User: The target is an Mrr-like N-terminal domain-containing restriction system protein from Limosilactobacillus.

Target sequence: MFEYENLPRDKKEDYLELAILKYLQIVQEPVERAQVLAYLSEHDIFLPHEEFEPNSNGTDLKIKPRFSFALTSLEHAGLIYHPQHGIMALTDLGNKVRTSDTHIVKELVRSGWRKYNANKDKK

Starting minibinder: DPAIFRRYGLSEEQSREIERRFDERFPAVKERYGDDFTAQDAVLIEKGIFRPVATPEQARGLNRFADTLAEEARRRGLNAAQFVALYRREAGQ

This is the structural model for those sequences.
Amino acid sequence: MFEYENLPRDKKEDYLELAILKYLQIVQEPVERAQVLAYLSEHDIFLPHEEFEPNSNGTDLKIKPRFSFALTSLEHAGLIYHPQHGIMALTDLGNKVRTSDTHIVKELVRSGWRKYNANKDKK
Amino acid sequence: DPAIFRRYGLSEEQSREIERRFDERFPAVKERYGDDFTAQDAVLIEKGIFRPVATPEQARGLNRFADTLAEEARRRGLNAAQFVALYRREAGQ
């Protein structure tokens, strides 16, 4: 039985990465961050509604930190890029990967973080 | 010639282009995603087609129409094919 709130952190991130990727593959155009959040809020049946409630400060949604991390992971994986601040789009690779091939997406994310961390250590 | 397009002021040319793009796009997405293809995915395709073909005002009307039917589809548990059938029926009236 699948319940998002019961997943460990890394599995929650994996889920969001796949959900975001599918949305982008369907719309086939650059989108605002808010458009992706609105889609998940309105249409994703596995995300509990509490994730889309304001945080204690009222400045952002509770899902925002994990959502932001998922976007960063997809970018490091070479699956998305940002043509403008707050606007994301698929790379050619991001459009080609199958979201059902979860192990491939996960390995691309892991490889992307490894490369990013290696470059960050170069000073 | 769907009555919904005339209702929102679309020309015959705009209406034909929307239908052409949908007929091109929908089968490809359905084939790619199989059982993961939902009524909401069909709505995303439609909205993506409306945006470049219709004026912003026309697109807002068409988007509301599609969203209303998608909510009905969700409430009734319709799959994507059933949603498209519902959409075409309601659009033609």
């Amino acid at each position: 039985m699948f319940e998002y709130e019961n997943l460990p952190r890394d599995k929650k991130e994996d889920y969001l990465e796949l959900a975001i990727l599918k949305y982008l593959q369907i719309v086939q155009e650059p989108v605002e961050r808010a458009q992706v959040l609105a889609y998940l809020s309105e249409h994703d049946i596995f995300l509990p509604h509490e994730e889309f409630e304001p945080n204690s400060n009222g400045t952002d949604l509770k899902i925002k930190p994990r959502f932001s991390f998922a976007l960063t992971s997809l970018e490091h994986a070479g699956l998305i890029y940002h043509p403008q601040h707050g606007i994301m789009a698929l790379t050619d690779l991001g459009n080609k990967v199958r979201t059902s091939d979860t192990h491939i997406v996960k390995e691309l994310v892991r490889s992307g973080w490894r490369k990013y961390n290696a470059n960050k250590d170069k000073k | 010639d769907p009555a919904i397009f005339r209702r929102y002021g679309l020309s015959e040319e705009q209406s034909r282009e929307i239908e052409r793009r949908f007929d091109e796009r929908f089968p490809a997405v359905k084939e790619r995603y199989g059982d993961d293809f939902t009524a909401q995915d069909a709505v995303l395709i439609e909205k993506g087609i409306f945006r470049p073909v219709a004026t912003p005002e026309q697109a807002r009307g068409l988007n509301r129409f599609a969203d209303t039917l998608a909510e009905e589809a969700r409430r009734r548990g319709l799959n994507a094919a059933q949603f498209v059938a519902l959409y075409r029926r309601e659009a033609g009236q």

Where is the site?

Expert: The binder's second and third helices face a mostly helical target patch spanning K22 to I45 and N95 to T99. Every structure and binding effect here is computed, not measured.

User: Should binder changes V to N at position 29 and L to A at position 44 be avoided?

Expert: No, predicted binding rises greatly, making this variant the incumbent. Binder V29 only grazes target I26, whereas N29 packs against it and hydrogen-bonds to its backbone. The smaller A44 loses target I26 but keeps Y23 and Y39. Either change could be responsible.

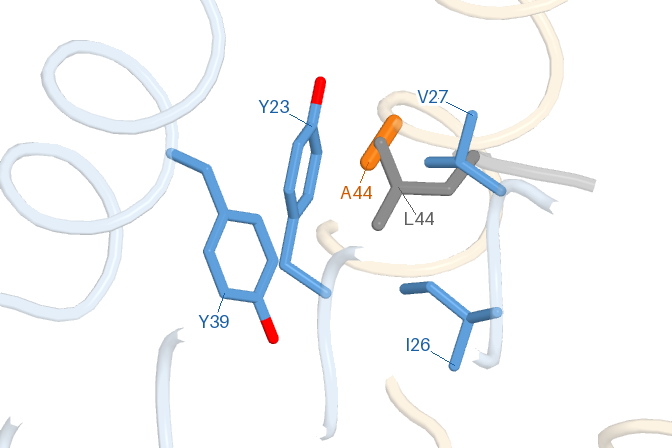
L to A at position 44, old side chain gray and new orange, with target Y23, I26, V27 and Y39 blue. Only one of the repeated predictions is pictured each time, with dashes for its possible hydrogen bonds; the text follows the consensus of the predictions, so the two can differ.

User: Judge R to Y at position 21 with Q to D at position 40: does binding drop?

Expert: Yes, predicted binding drops sharply, and no reliable pose emerges. Tyrosine cannot keep binder R21's salt bridge to target E29, and aspartate may repel target E42, whose backbone binder Q40 hydrogen-bonds.

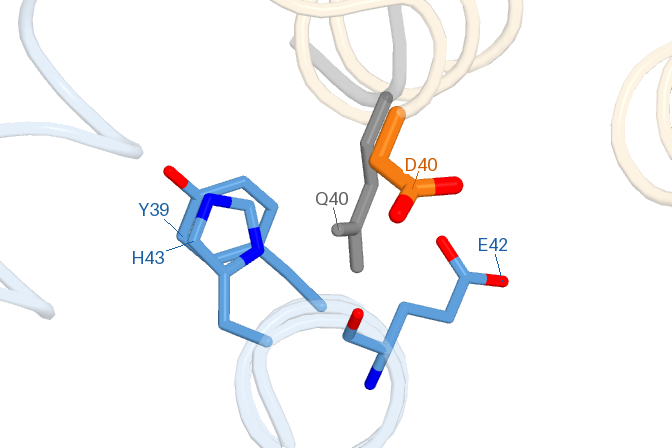
Q to D at position 40, overlaid on the incumbent's pose, near target Y39, E42 and H43.

User: Is Q to Y at position 40 with R to H at position 51 bad news?

Expert: Yes, very bad for predicted binding, with placement uncertain. Histidine may be too short to replace binder R51 against target P30, E32 and Q35, and tyrosine may crowd target H43.

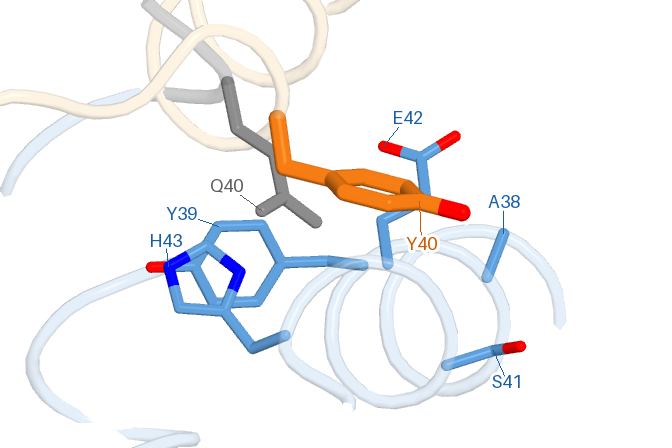
Q to Y at position 40, overlaid on the incumbent's pose, near target Y39, E42 and H43.

User: Does D to S at position 23 with N to V at position 29 strengthen or weaken the complex?

Expert: It greatly weakens the modelled complex, leaving no dependable pose. Binder D23 has no steady target contact, so suspicion falls on valine, whose side chain cannot hydrogen-bond to target I26.

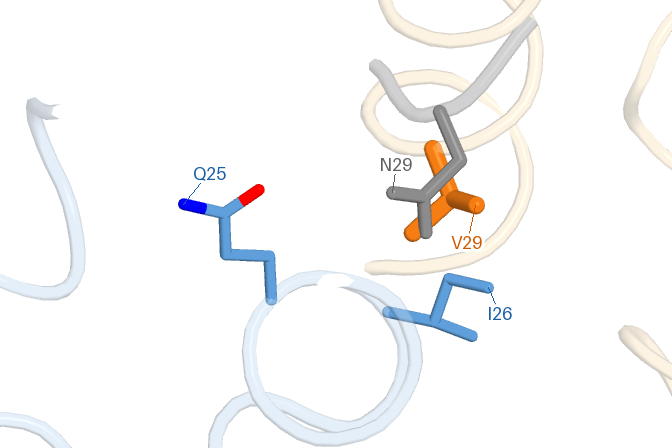
N to V at position 29, near target Q25 and I26.

User: Should N to V at position 29 with Q to D at position 40 be avoided?

Expert: Yes, predicted binding falls steeply. Binder V29 still touches target I26, and D40 keeps target H43, but the hydrogen bonds to the backbones of target I26 and E42 disappear, plausibly explaining the loss.

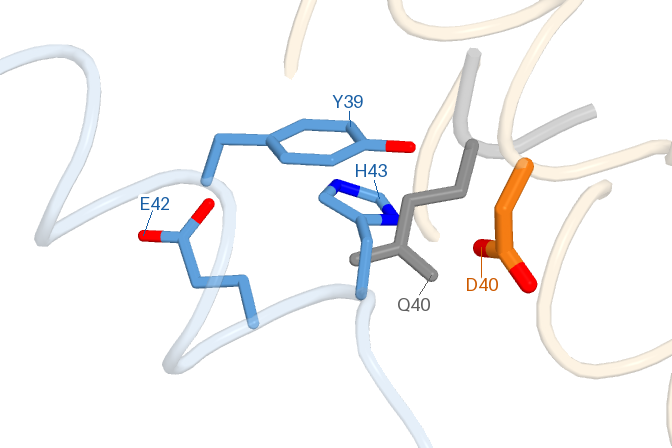
Q to D at position 40, near target Y39, E42 and H43.

User: Judge N to V at position 29 with R to K at position 32: does binding drop?

Expert: Yes, a large drop is predicted, without a trustworthy pose. Binder R32 hydrogen-bonds to target Q25 and the N95 backbone. Lysine keeps the charge but may not span both, and valine again removes position 29's polar group.

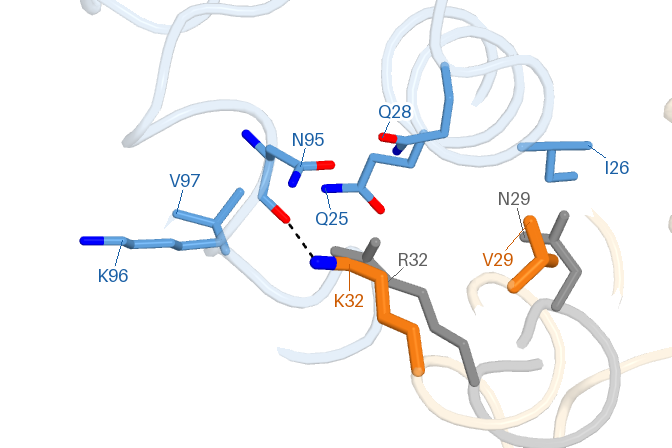
R to K at position 32 and N to V at position 29, near target Q25, I26 and N95.

User: Is R to Q at position 32 with D to L at position 41 bad news?

Expert: Yes, predicted binding is far worse and the pose unresolved. Leucine cannot reproduce binder D41's salt bridge to target K22 or its hydrogen bonds to Y39 and H43, while glutamine lacks arginine's reach.

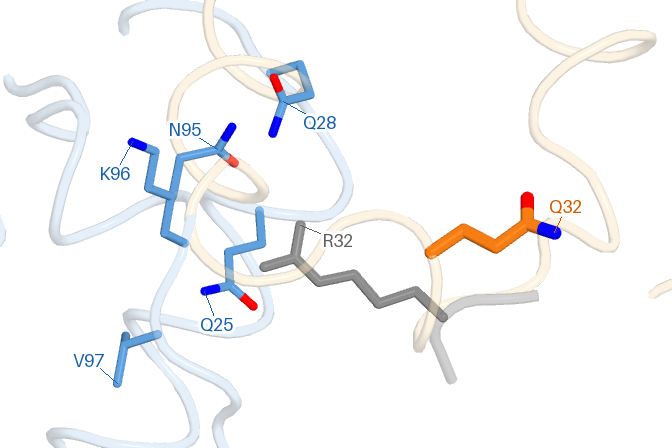
R to Q at position 32, overlaid on the incumbent's pose, near target Q25, N95 and V97.

User: Does T to S at position 38 with Q to T at position 40 strengthen or weaken the complex?

Expert: Neither, by prediction, so the incumbent stays. Binder position 38 makes no steady contact either way. T40 still rests against target H43 without glutamine's hydrogen bonds, suggesting those are dispensable.

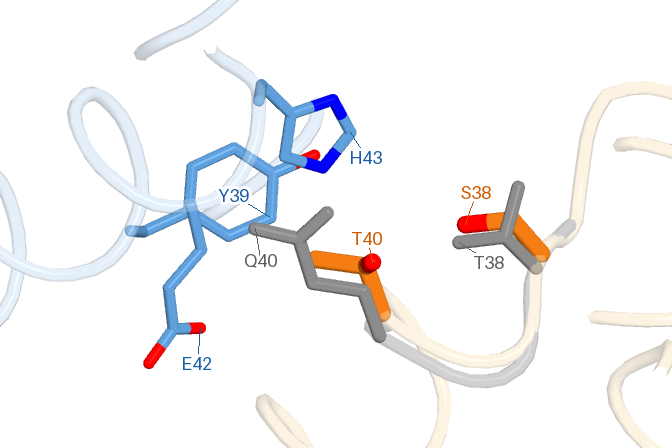
Q to T at position 40 and T to S at position 38, with target Y39, E42 and H43.

User: Should N to D at position 29 with R to L at position 74 be avoided?

Expert: Yes, expected binding falls heavily and the pose shifts. Binder D29 loses target I26, probably because aspartate cannot donate asparagine's hydrogen bond. Position 74 merely brushes the target, at E42 before and I45 after.

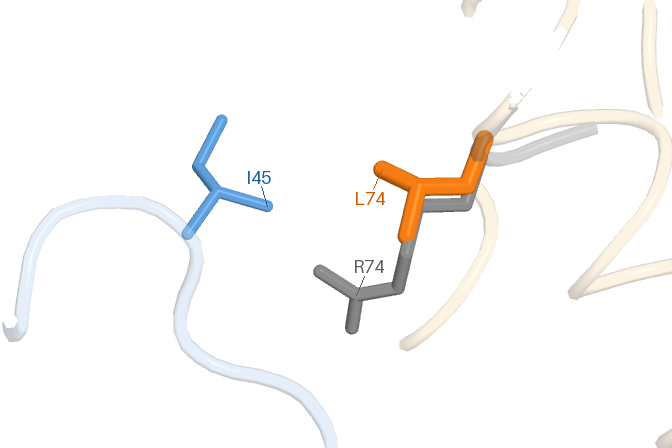
R to L at position 74, near target I45, with the old binder overlaid on the new pose.

User: Judge G to A at position 48 with P to R at position 52: does binding drop?

Expert: No, predicted binding climbs, and both changes join the incumbent. Alanine's methyl packs against target V27, which glycine hardly reaches. Arginine replaces proline's packing against target E29 with a salt bridge. Either or both may help.

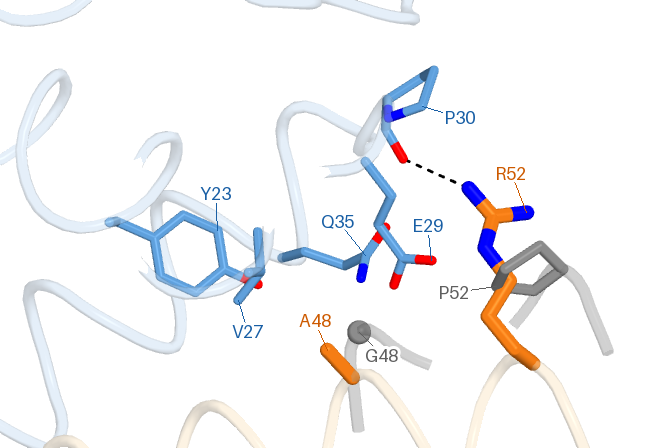
G to A at position 48 and P to R at position 52, near target V27 and E29.

User: Is I to L at position 45 bad news?

Expert: No, it's good news for predicted binding, and this becomes the incumbent. Both side chains pack against target I26, so that contact alone doesn't explain it. Leucine's shape may seat the helices better: binder R25 gains hydrogen bonds to the backbones of target Q25 and I26.

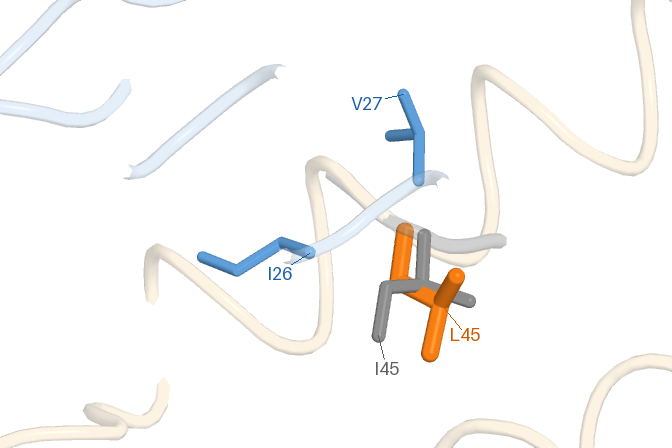
I to L at position 45, near target I26 and V27.

User: Does D to P at position 41 strengthen or weaken the complex?

Expert: It weakens the predicted complex severely. Proline still touches target I26 but loses the K22 salt bridge and Y39 hydrogen bond. It may also disturb the binder's helix.

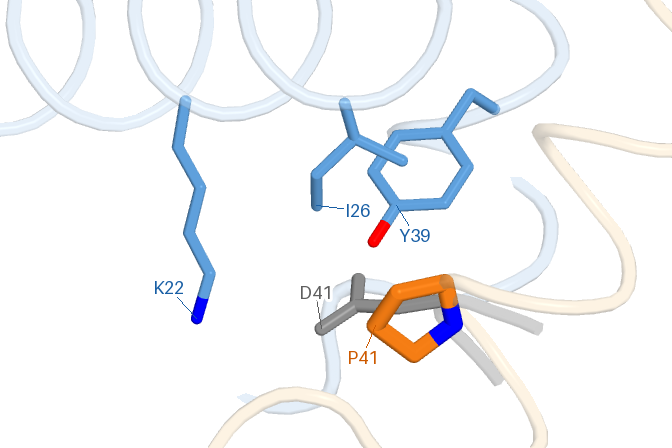
D to P at position 41, near target K22, I26 and Y39.

User: Should D to Y at position 41 with A to L at position 44 be avoided?

Expert: Yes, computed binding plunges. Binder Y41 packs against target K22, I26, Y39 and F46 and keeps the Y39 hydrogen bond, while L44 trades target H43 for F46. Added bulk apparently cannot replace the salt bridge.

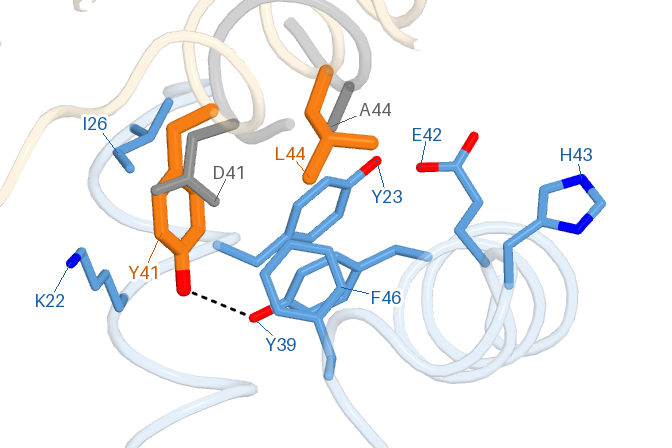
D to Y at position 41 and A to L at position 44, near target K22, Y39 and F46.

User: Judge N to D at position 29 with R to I at position 32: does binding drop?

Expert: Yes, predicted binding drops drastically, with no credible pose. Both changes remove hydrogen-bond donors, which in the incumbent engage target Q25, I26, N95 and V97.

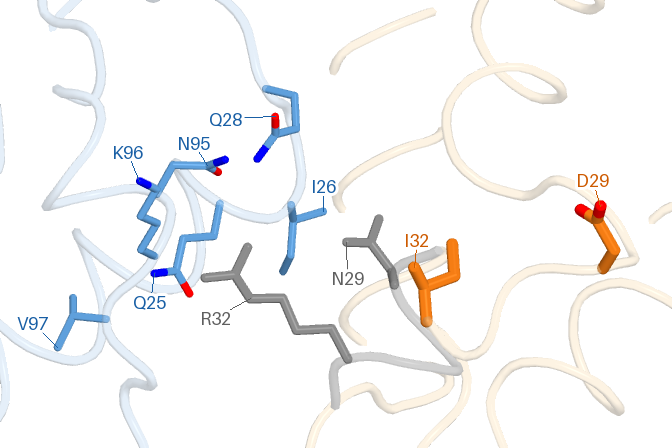
R to I at position 32 and N to D at position 29, near target Q25, I26, N95 and V97.

User: Is K to Q at position 47 with R to P at position 52 bad news?

Expert: Yes, modelled binding is much worse and the binder shifts. Neither new residue holds a steady contact. Losing the salt bridges from binder K47 to target E42 and binder R52 to target E29 is a likely cause.

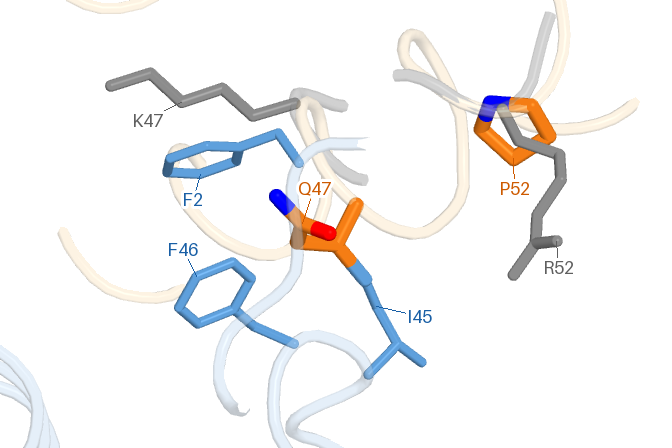
K to Q at position 47 and R to P at position 52, with target F2, I45 and F46 and the old binder overlaid on the new pose.

User: Does D to K at position 36 strengthen or weaken the complex?

Expert: Neither; predicted binding is about level, and the incumbent stays. This binder loop residue hydrogen-bonds to target K22 through its own backbone before and after, which probably explains why reversing its charge is tolerated.

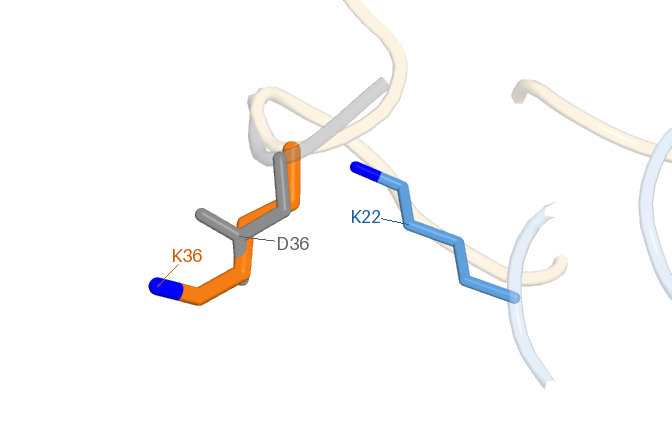
D to K at position 36, near target K22.

User: Which design ranks highest, and what does this target want?

Expert: The incumbent carrying N29, A44, L45, A48 and R52, predicted to bind far better than the start: DPAIFRRYGLSEEQSREIERRFDERFPANKERYGDDFTAQDAVALEKAIFRRVATPEQARGLNRFADTLAEEARRRGLNAAQFVALYRREAGQ

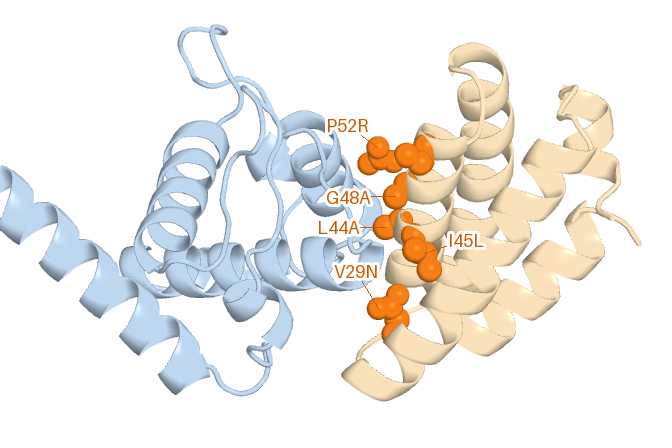
The final complex, target pale blue and binder pale orange, with side chains that differ from the start as orange spheres.

The predictions favor hydrogen-bond donors on the binder's second helix: N29 for the backbone of target I26, and R32 for target Q25, N95 and V97. On the third helix they favor complementary charges, with D41 facing target K22, and K47, R51 and R52 facing target E42, E32 and E29 respectively. Between these, they favor leucine at 45 and small alanines at 44 and 48 against target Y23, I26, V27 and Y39.

Of those positions, only 41 and 45 are changed alone, so the other preferences are inferred from pairs. Binder position 36 tolerates lysine, and 38 and 40 accept serine and threonine together. The predictions disfavor valine or aspartate at 29, replacing R32, losing the acid at 41, and stripping positive charges that face the target's glutamates.